# Recognition of a PqqD family protein by a minibinder

The target is a PqqD family protein from Erythrobacteraceae, or possibly one domain of it: MAMIRKAASDIIETDVDDETIIVSLESGEMFSLSGTARAIWEKLEAGMDESDLVDALTDEFEVEEEVLRADLAKFLADSREAGLIES

The starting binder has 93 residues: SRRIERIRRIVERFARIVEARVEDRREELSPEDRALLEAIEAGSIIAERGGRPSRRLGEASREESEGEALERLLRIYRALRGELERAELERAQ

Computed backbone of the complex, before any changes:
Amino acid sequence: MAMIRKAASDIIETDVDDETIIVSLESGEMFSLSGTARAIWEKLEAGMDESDLVDALTDEFEVEEEVLRADLAKFLADSREAGLIES
Amino acid sequence: SRRIERIRRIVERFARIVEARVEDRREELSPEDRALLEAIEAGSIIAERGGRPSRRLGEASREESEGEALERLLRIYRALRGELERAELERAQ
């Protein structure tokens, strides 16, 4: 399983209220994460593989695993495309 | 450094956005900067080009009054300035 890690040297992140704001230093694009997206992002701090991430999120949220896996896959693909996580 | 320069450019961009919002002169902003300001005011920030909103995975952001939108803008700006200050202090060591 591949480890998923934040692209820490290429982004700024900060918490504002109940959101996490991420800015790409390369593109200048900004992202606001709340709810489940924010929870996913916070679990990436030390690096994590996808299976462990699914397990942690299903423990935290009352959502069917199949729905969560689809949402997580989409979030990770979008985050990689935006340069927020390491390839 | 290159990282500090990039952070500074983002902070300066936000300073102009904040100024335009405070002086009610948003028509002077570029289309991109106006769109960013409006996204912040609506409680959502999305990629300017080709990205997808990421907030859809869970709970929706709550929309707030115009005064609360300005406060959110200012909190974001102050957070970005804080990141610049931290980066500058780290270099000074």
């Amino acid at each position: 399983m591949a480890m998923i890690r934040k692209a820490a040297s290429d982004i700024i992140e900060t918490d504002v209220d109940d959101e996490t704001i991420i800015v790409s230093l390369e593109s200048g694009e900004m992202f606001s994460l709340s709810g489940t997206a924010r929870a996913i992002w916070e679990k990436l701090e030390a690096g994590m593989d996808e299976s462990d991430l699914v397990d942690a999120l299903t423990d935290e949220f009352e959502v069917e695993e199949e729905v969560l896996r689809a949402d997580l896959a989409k979030f990770l693909a979008d985050s990689r495309e935006a340069g927020l996580i390491e390839s | 450094s290159r990282r500090i320069e990039r952070i500074r450019r983002i902070v300066e961009r936000f300073a102009r956005i904040v100024e335009a919002r405070v002086e009610d002169r948003r028509e002077e902003l570029s289309p991109e900067d106006r769109a960013l300001l409006e996204a912040i005011e609506a409680g959502s920030i999305i990629a300017e080009r080709g990205g997808r909103p990421s907030r859809r995975l869970g709970e929706a952001s709550r929309e707030e009054s115009e005064g609360e939108a300005l406060e959110r803008l200012l909190r974001i700006y102050r957070a970005l300035r804080g990141e610049l200050e931290r980066a500058e202090l780290e270099r000074a060591q």

The site spans a face of the target's strands and the helices beside it. Binder helix 1 lies over target I12, V23, L25 and M30, with its R3 and R13 hydrogen bonding to the backbone of target S9 and G28. Helix 2 also touches target M30, and helix 3 runs along target I12, T14, V16 and D17. A long binder loop reaches target F31, S32 and F75.

All structures and binding outcomes here are computed predictions, and none comes from an assay. Each round mutates the reference, the best binder so far, and is compared with it. Mutations are carried forward only when their variant becomes the reference.

## The long loop and its flanking helices

Round 1 introduces E48Y+L89E, and predicted affinity is about the same. Neither original residue holds a steady contact. In a shifted pose, the loop's new tyrosine rests against target D78, while E89 in helix 3 remains unengaged. An added contact need not bring a net gain.

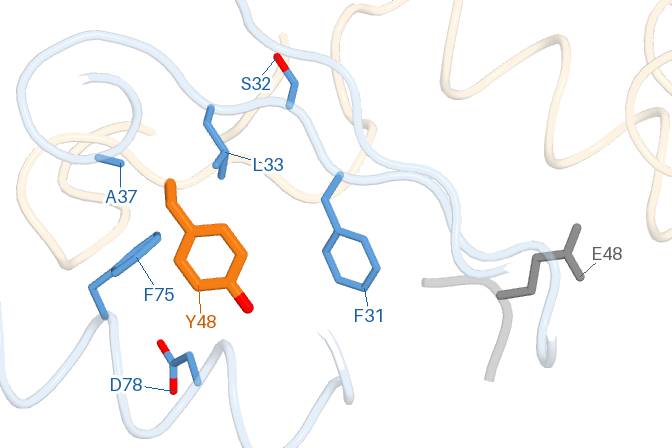
E48Y near target F31, F75 and D78, with the old binder laid onto the new pose; the old side chain is gray, the new one orange and target residues blue. Only one of the repeated predictions is pictured each time, with dashes for its possible hydrogen bonds; the description keeps to bonds found in a majority of the models.

With R3Y+E48K, round 2 comes out far behind in the prediction. No reliable pose emerges. Binder R3 had hydrogen bonded to the backbone of target S9 and lain against L25, whereas E48 had no stable partner. The likelier cause is therefore tyrosine's failure to reproduce arginine's reach and hydrogen bonding.

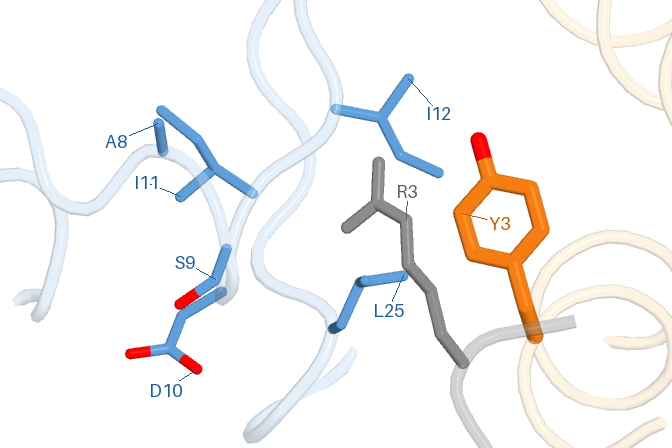
R3Y beside target A8, S9, I11 and L25.

Round 3, I45V+E48K, leaves predicted affinity essentially unchanged. Binder I45 had covered target I21, M30, F31 and S32, and the smaller valine keeps only S32. As the pose shifts, binder I40 meets target M30 and binder I76 meets target I21, perhaps compensating. K48 makes no lasting contact, and its tolerance here points back to R3Y in round 2.

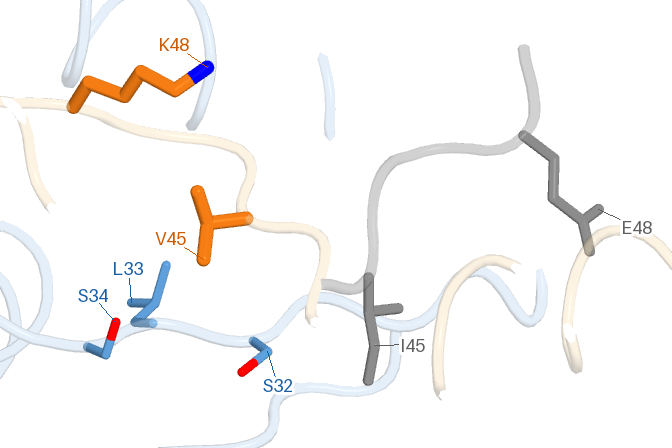
I45V+E48K near target S32, L33 and S34, with the old binder superposed on the new pose.

The round 4 pair, L57M+E83R, gives a poorer predicted binder. In the loop, methionine loses the leucine's contact with target F75. In helix 3, arginine stays against target I12, as glutamate did, and adds a hydrogen bond to the backbone of E13. Lost hydrophobic packing may contribute, but the mutations cannot be judged separately.

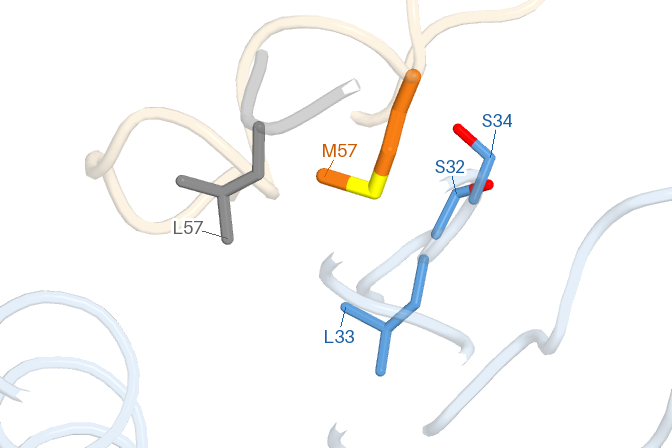
L57M near target S32, L33 and S34, with the old binder overlaid on the new pose.

In round 5, I45L+S65A comes out level in the prediction. Leucine retains target F31 and S32 but gives up I21 and M30, and loop position 65 is uninvolved before and after. The pose adjusts, bringing binder I46 onto target F31 and binder R49 onto target F75, with a salt bridge to D78. The loop seems able to trade one set of contacts for another.

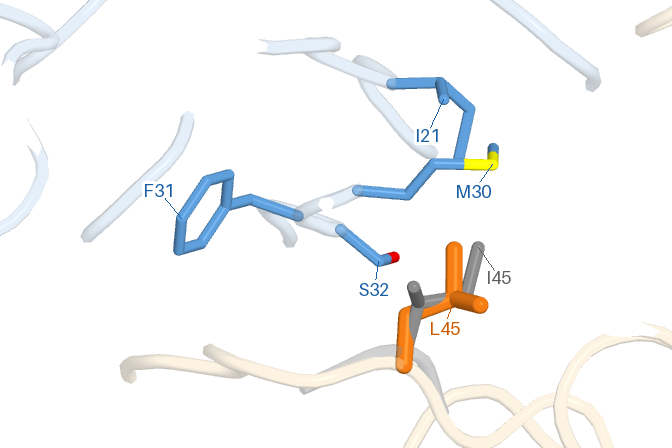
I45L among target I21, M30, F31 and S32.

## The strand face and its margins

Round 6 combines R6I+E83M, and the variant is much less likely to bind, by the model. The binder's arginine in helix 1 had leaned on target L25, and its glutamate in helix 3 on target I12. Hydrophobic replacements look reasonable for such partners, yet the complex cannot be placed with confidence. The contacts do not explain why.

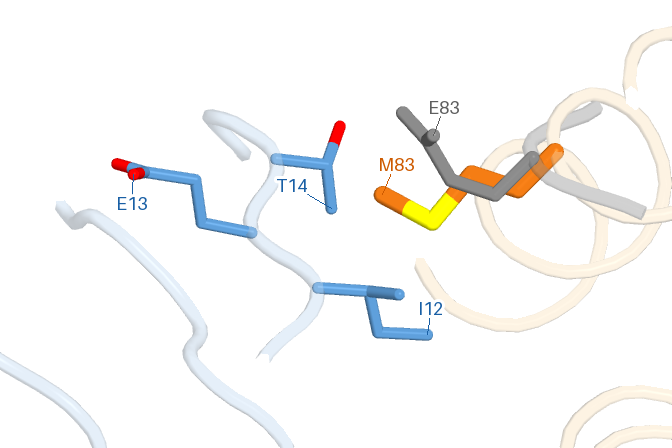
E83M next to target I12, E13 and T14.

For E59F+I76R in round 7, predicted affinity is lower, and the pose is uncertain. Binder E59, in the loop, had only grazed target S34, G35 and T36, while I76 in helix 3 sat on target V16. A charged group probably suits that nonpolar contact poorly, although the bulky phenylalanine may share responsibility.

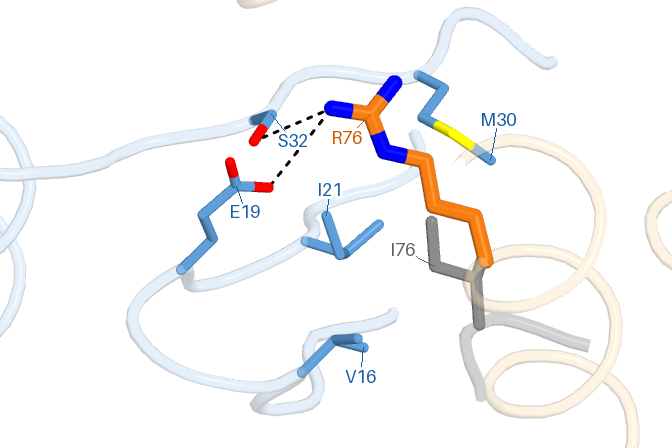
I76R near target V16, E19, I21 and M30.

Round 8 tests R3I+I7L in helix 1 and yields a much poorer predicted binder, without a dependable pose. An isoleucine side chain cannot donate the hydrogen bond that binder R3 made to target S9. Leucine is a milder change, though it may fit target I12 and L25 differently from the original I7.

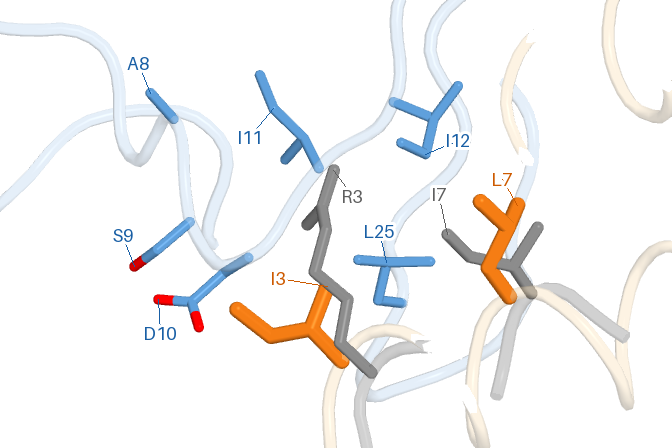
R3I+I7L facing target S9, I11, I12 and L25.

Round 9 brings R6L+E83T, which comes out ahead in the prediction and becomes the reference. Both positions keep their partners, L6 on target L25 and T83 on target I12. Binder R3 adds a hydrogen bond to the backbone of target I11, and binder L57 gains target F31 and L33, while binder I45 leaves target I21.

Leucine favors helices more than isoleucine does, and threonine is more compact than methionine. Either difference could explain the contrast with round 6, but neither mutation is isolated.

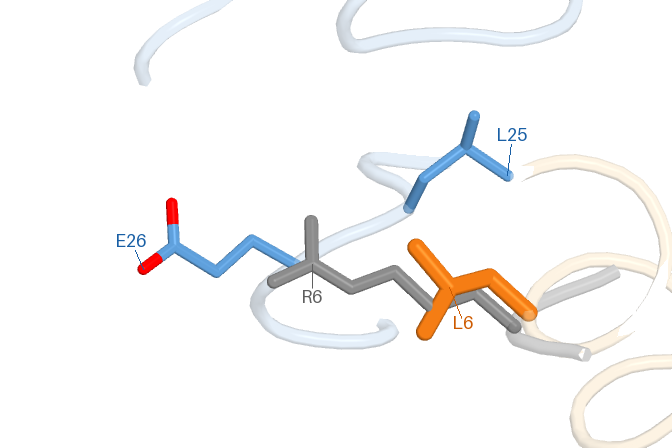
R6L alongside target L25 and E26.

With R55I+R72G in round 10, predicted affinity is far lower, and no convincing pose is found. Binder R55 in the loop had merely brushed target D78 and E81, but R72 in helix 3 formed a salt bridge with target E19. Glycine removes that charge pair and tends to destabilize helices, making it the more plausible cause.

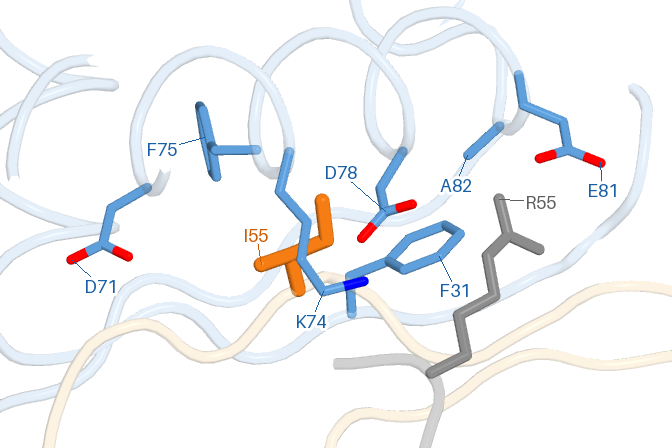
R55I near target D71, F75, D78 and E81, with the variant laid onto the earlier design's pose.

Round 11, I7V+F14T, falls far behind in the prediction. Both helix 1 side chains shrink. Valine still touches target I12, but threonine scarcely reaches target M30, which phenylalanine had covered. The pose shifts, and binder L57 loses target F31, L33 and D78. New contacts from binder I46 to target F31 and binder R75 to target V16 apparently cannot offset the thinner packing.

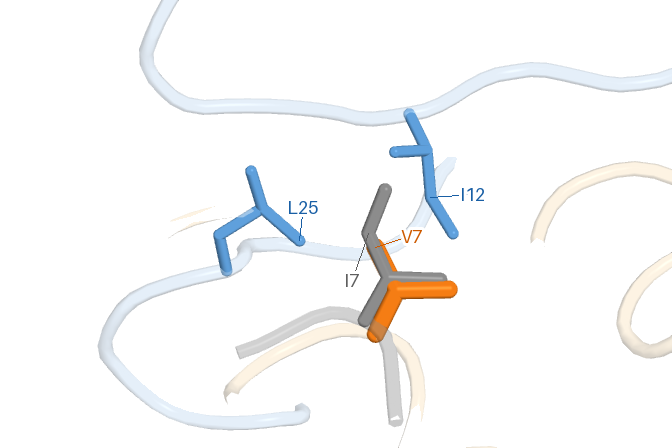
I7V against target I12 and L25.

The R3E+E59D variant of round 12 is far less likely to bind, by the model, and its placement is unreliable. Binder R3 had donated hydrogen bonds to the backbone of target S9 and I11. Glutamate cannot do so, and it brings negative charge to an acidic target. Shortening binder E59 may also disturb its contact with target T36.

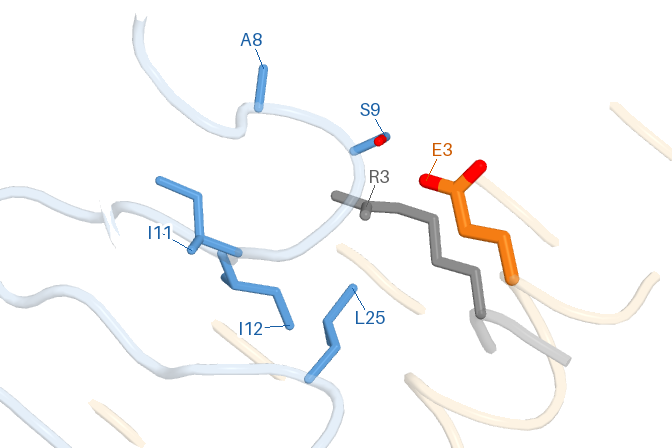
R3E close to target S9, I11 and L25.

## The loop, the target's helices and the strand edge

Round 13 places R52D+L57V in the loop, with little change in predicted affinity. Binder position 52, previously unengaged, now skims target S34 and T36. Valine gives up the leucine's contacts with target F31, L33, F75 and D78 as the pose moves. The contacts leave this tolerance unexplained, and it weakens the case against L57M in round 4.

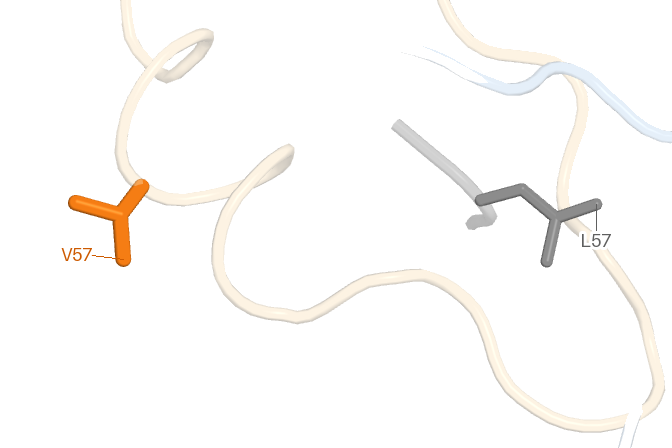
L57V with the old binder laid onto the new pose and no target residue close enough to draw.

In round 14, I46K+A47L makes a better predicted binder and is adopted as the reference. Binder A47 had hardly touched target E29. In a new pose, leucine settles against target F31, L33, F75 and D78, largely taking over from binder L57. Position 46 exchanges a faint contact with target M30 for faint ones with E19, S32 and S34, and binder R3 adds a backbone hydrogen bond to target A8. Leucine's fit in this mostly hydrophobic patch is the likeliest explanation, though lysine may help position the loop.

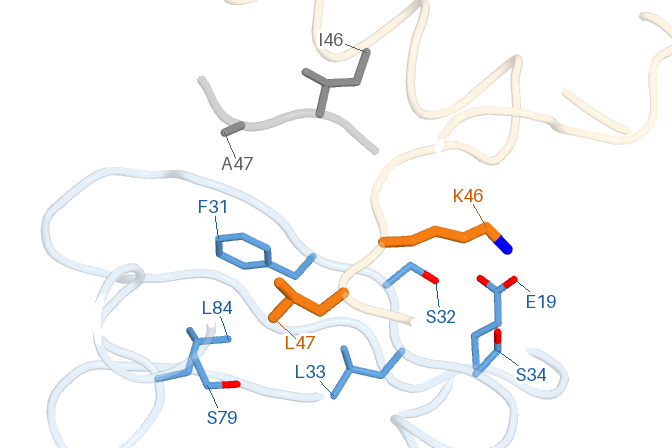
A47L+I46K among target E19, F31, S32, L33 and L84, with the old binder superposed on the new pose.

Round 15 tries R49E+L80V, and predicted affinity is much lower. In the loop, binder R49 had lightly touched target A37 and D71, and glutamate holds neither. In helix 3, valine keeps a marginal contact with target V23 but not I12. Despite gains elsewhere, including a backbone hydrogen bond between binder L47 and target S32, binder R3 loses target A8, I11 and L25. Peripheral residues may thus influence how the whole binder sits.

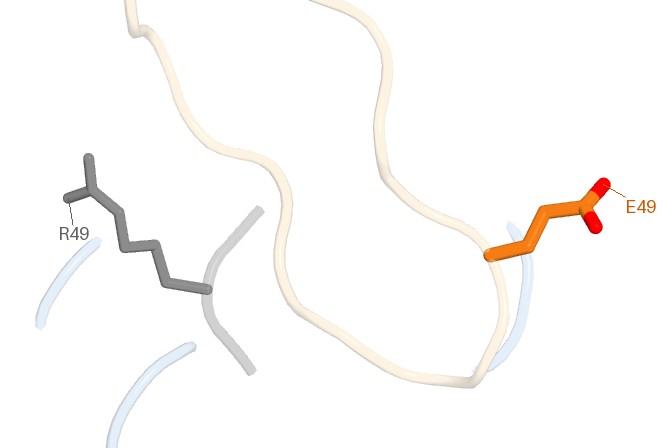
R49E with the old binder overlaid on the new pose and no target residue near enough to show.

With L6K+E48K, round 16 is about as likely to bind as the reference, by the model. Binder K6 lies on target L25 as leucine did, presumably through its aliphatic stem. Position 48 remains free, and binder L36 loses target M30. Position 6 therefore seems not to require a fully hydrophobic residue.

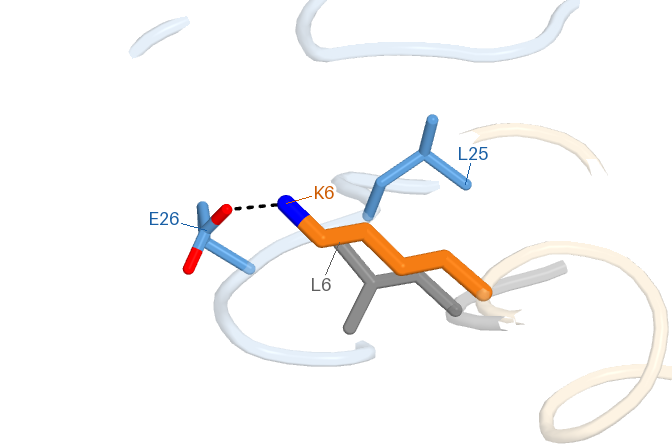
L6K beside target L25 and E26.

Round 17 pairs R3I+T83L and finishes far behind in the prediction, with no trustworthy pose. Isoleucine cannot supply binder R3's hydrogen bonds to the backbone of target A8, S9 and I11. Leucine also adds bulk where binder T83 met target I12, but the repeated losses whenever R3 is replaced implicate the arginine.

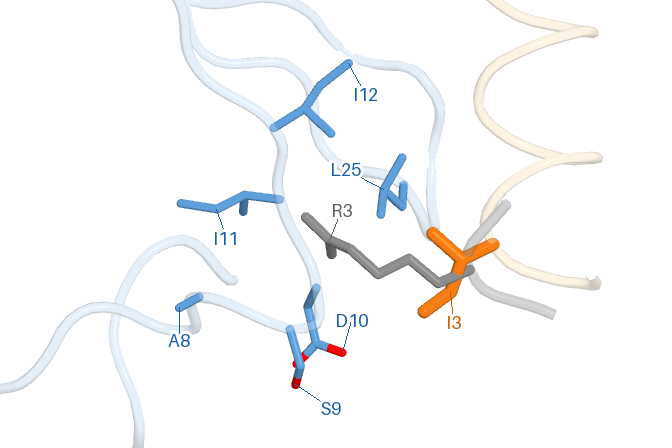
R3I near target A8, S9, I11 and L25.

For F14M+R56L in round 18, predicted affinity is higher, and the variant becomes the reference. Methionine preserves the phenylalanine's contact with target M30, which threonine could scarcely reach. Binder R56 had no steady partner. With the pose shifted, L56 nestles against target F61, V63, L68 and D71, and its backbone hydrogen bonds to T36. Covering this additional hydrophobic patch probably drives the gain, although F14M may contribute.

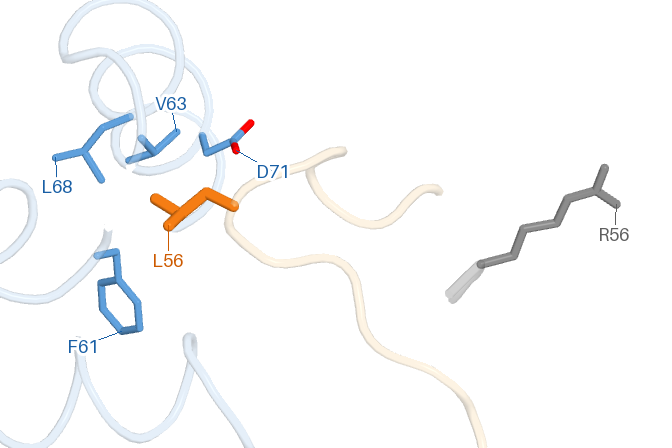
R56L against target F61, V63, L68 and D71, with the old binder laid onto the new pose.

## The assembled interface

The best design overall carries R6L+F14M+I46K+A47L+R56L+E83T. It is a far better predicted binder than the start, and its interface is modelled with confidence.

Its sequence is: SRRIELIRRIVERMARIVEARVEDRREELSPEDRALLEAIEAGSIKLERGGRPSRLLGEASREESEGEALERLLRIYRALRGTLERAELERAQ

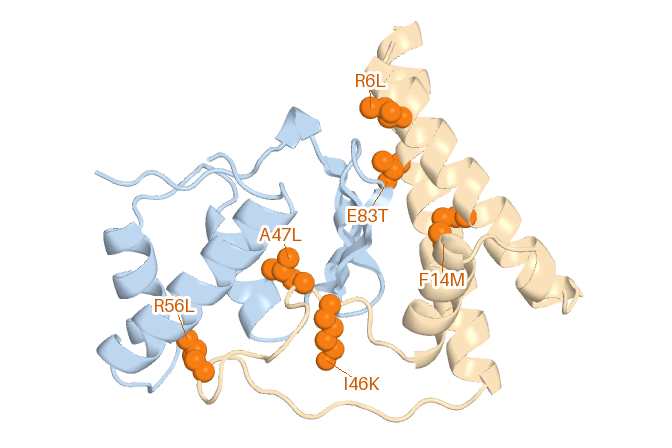
The whole final complex, with the target pale blue, the binder pale orange and side chains that differ from the start as orange spheres.

The predictions favor arginine at binder position 3, hydrogen bonding to the backbone of target A8, S9 and I11. Every variant replacing it fares far worse, albeit always with a second mutation.

Across the strands, they favor nonpolar coverage: binder I7 on target I12, I10 on V23 and L25, I76 on V16 and I21, and a sizeable side chain at 14 on M30. Compact threonine suits binder position 83, while position 6 accepts leucine or lysine. At the acidic rim, binder R2, R72 and R75 pair with target E26, E19 and D17, respectively.

In the loop, they favor leucine at binder position 47 for target F31, L33, F75 and L84, and at 56 for target F61, V63 and L68. Positions 45 and 48 appear more forgiving.

The changes to avoid, on this paired evidence, are replacing binder R3, shrinking the helix side chains that face the strands, putting glycine at 72 or arginine at 76, and reversing the charge at 49.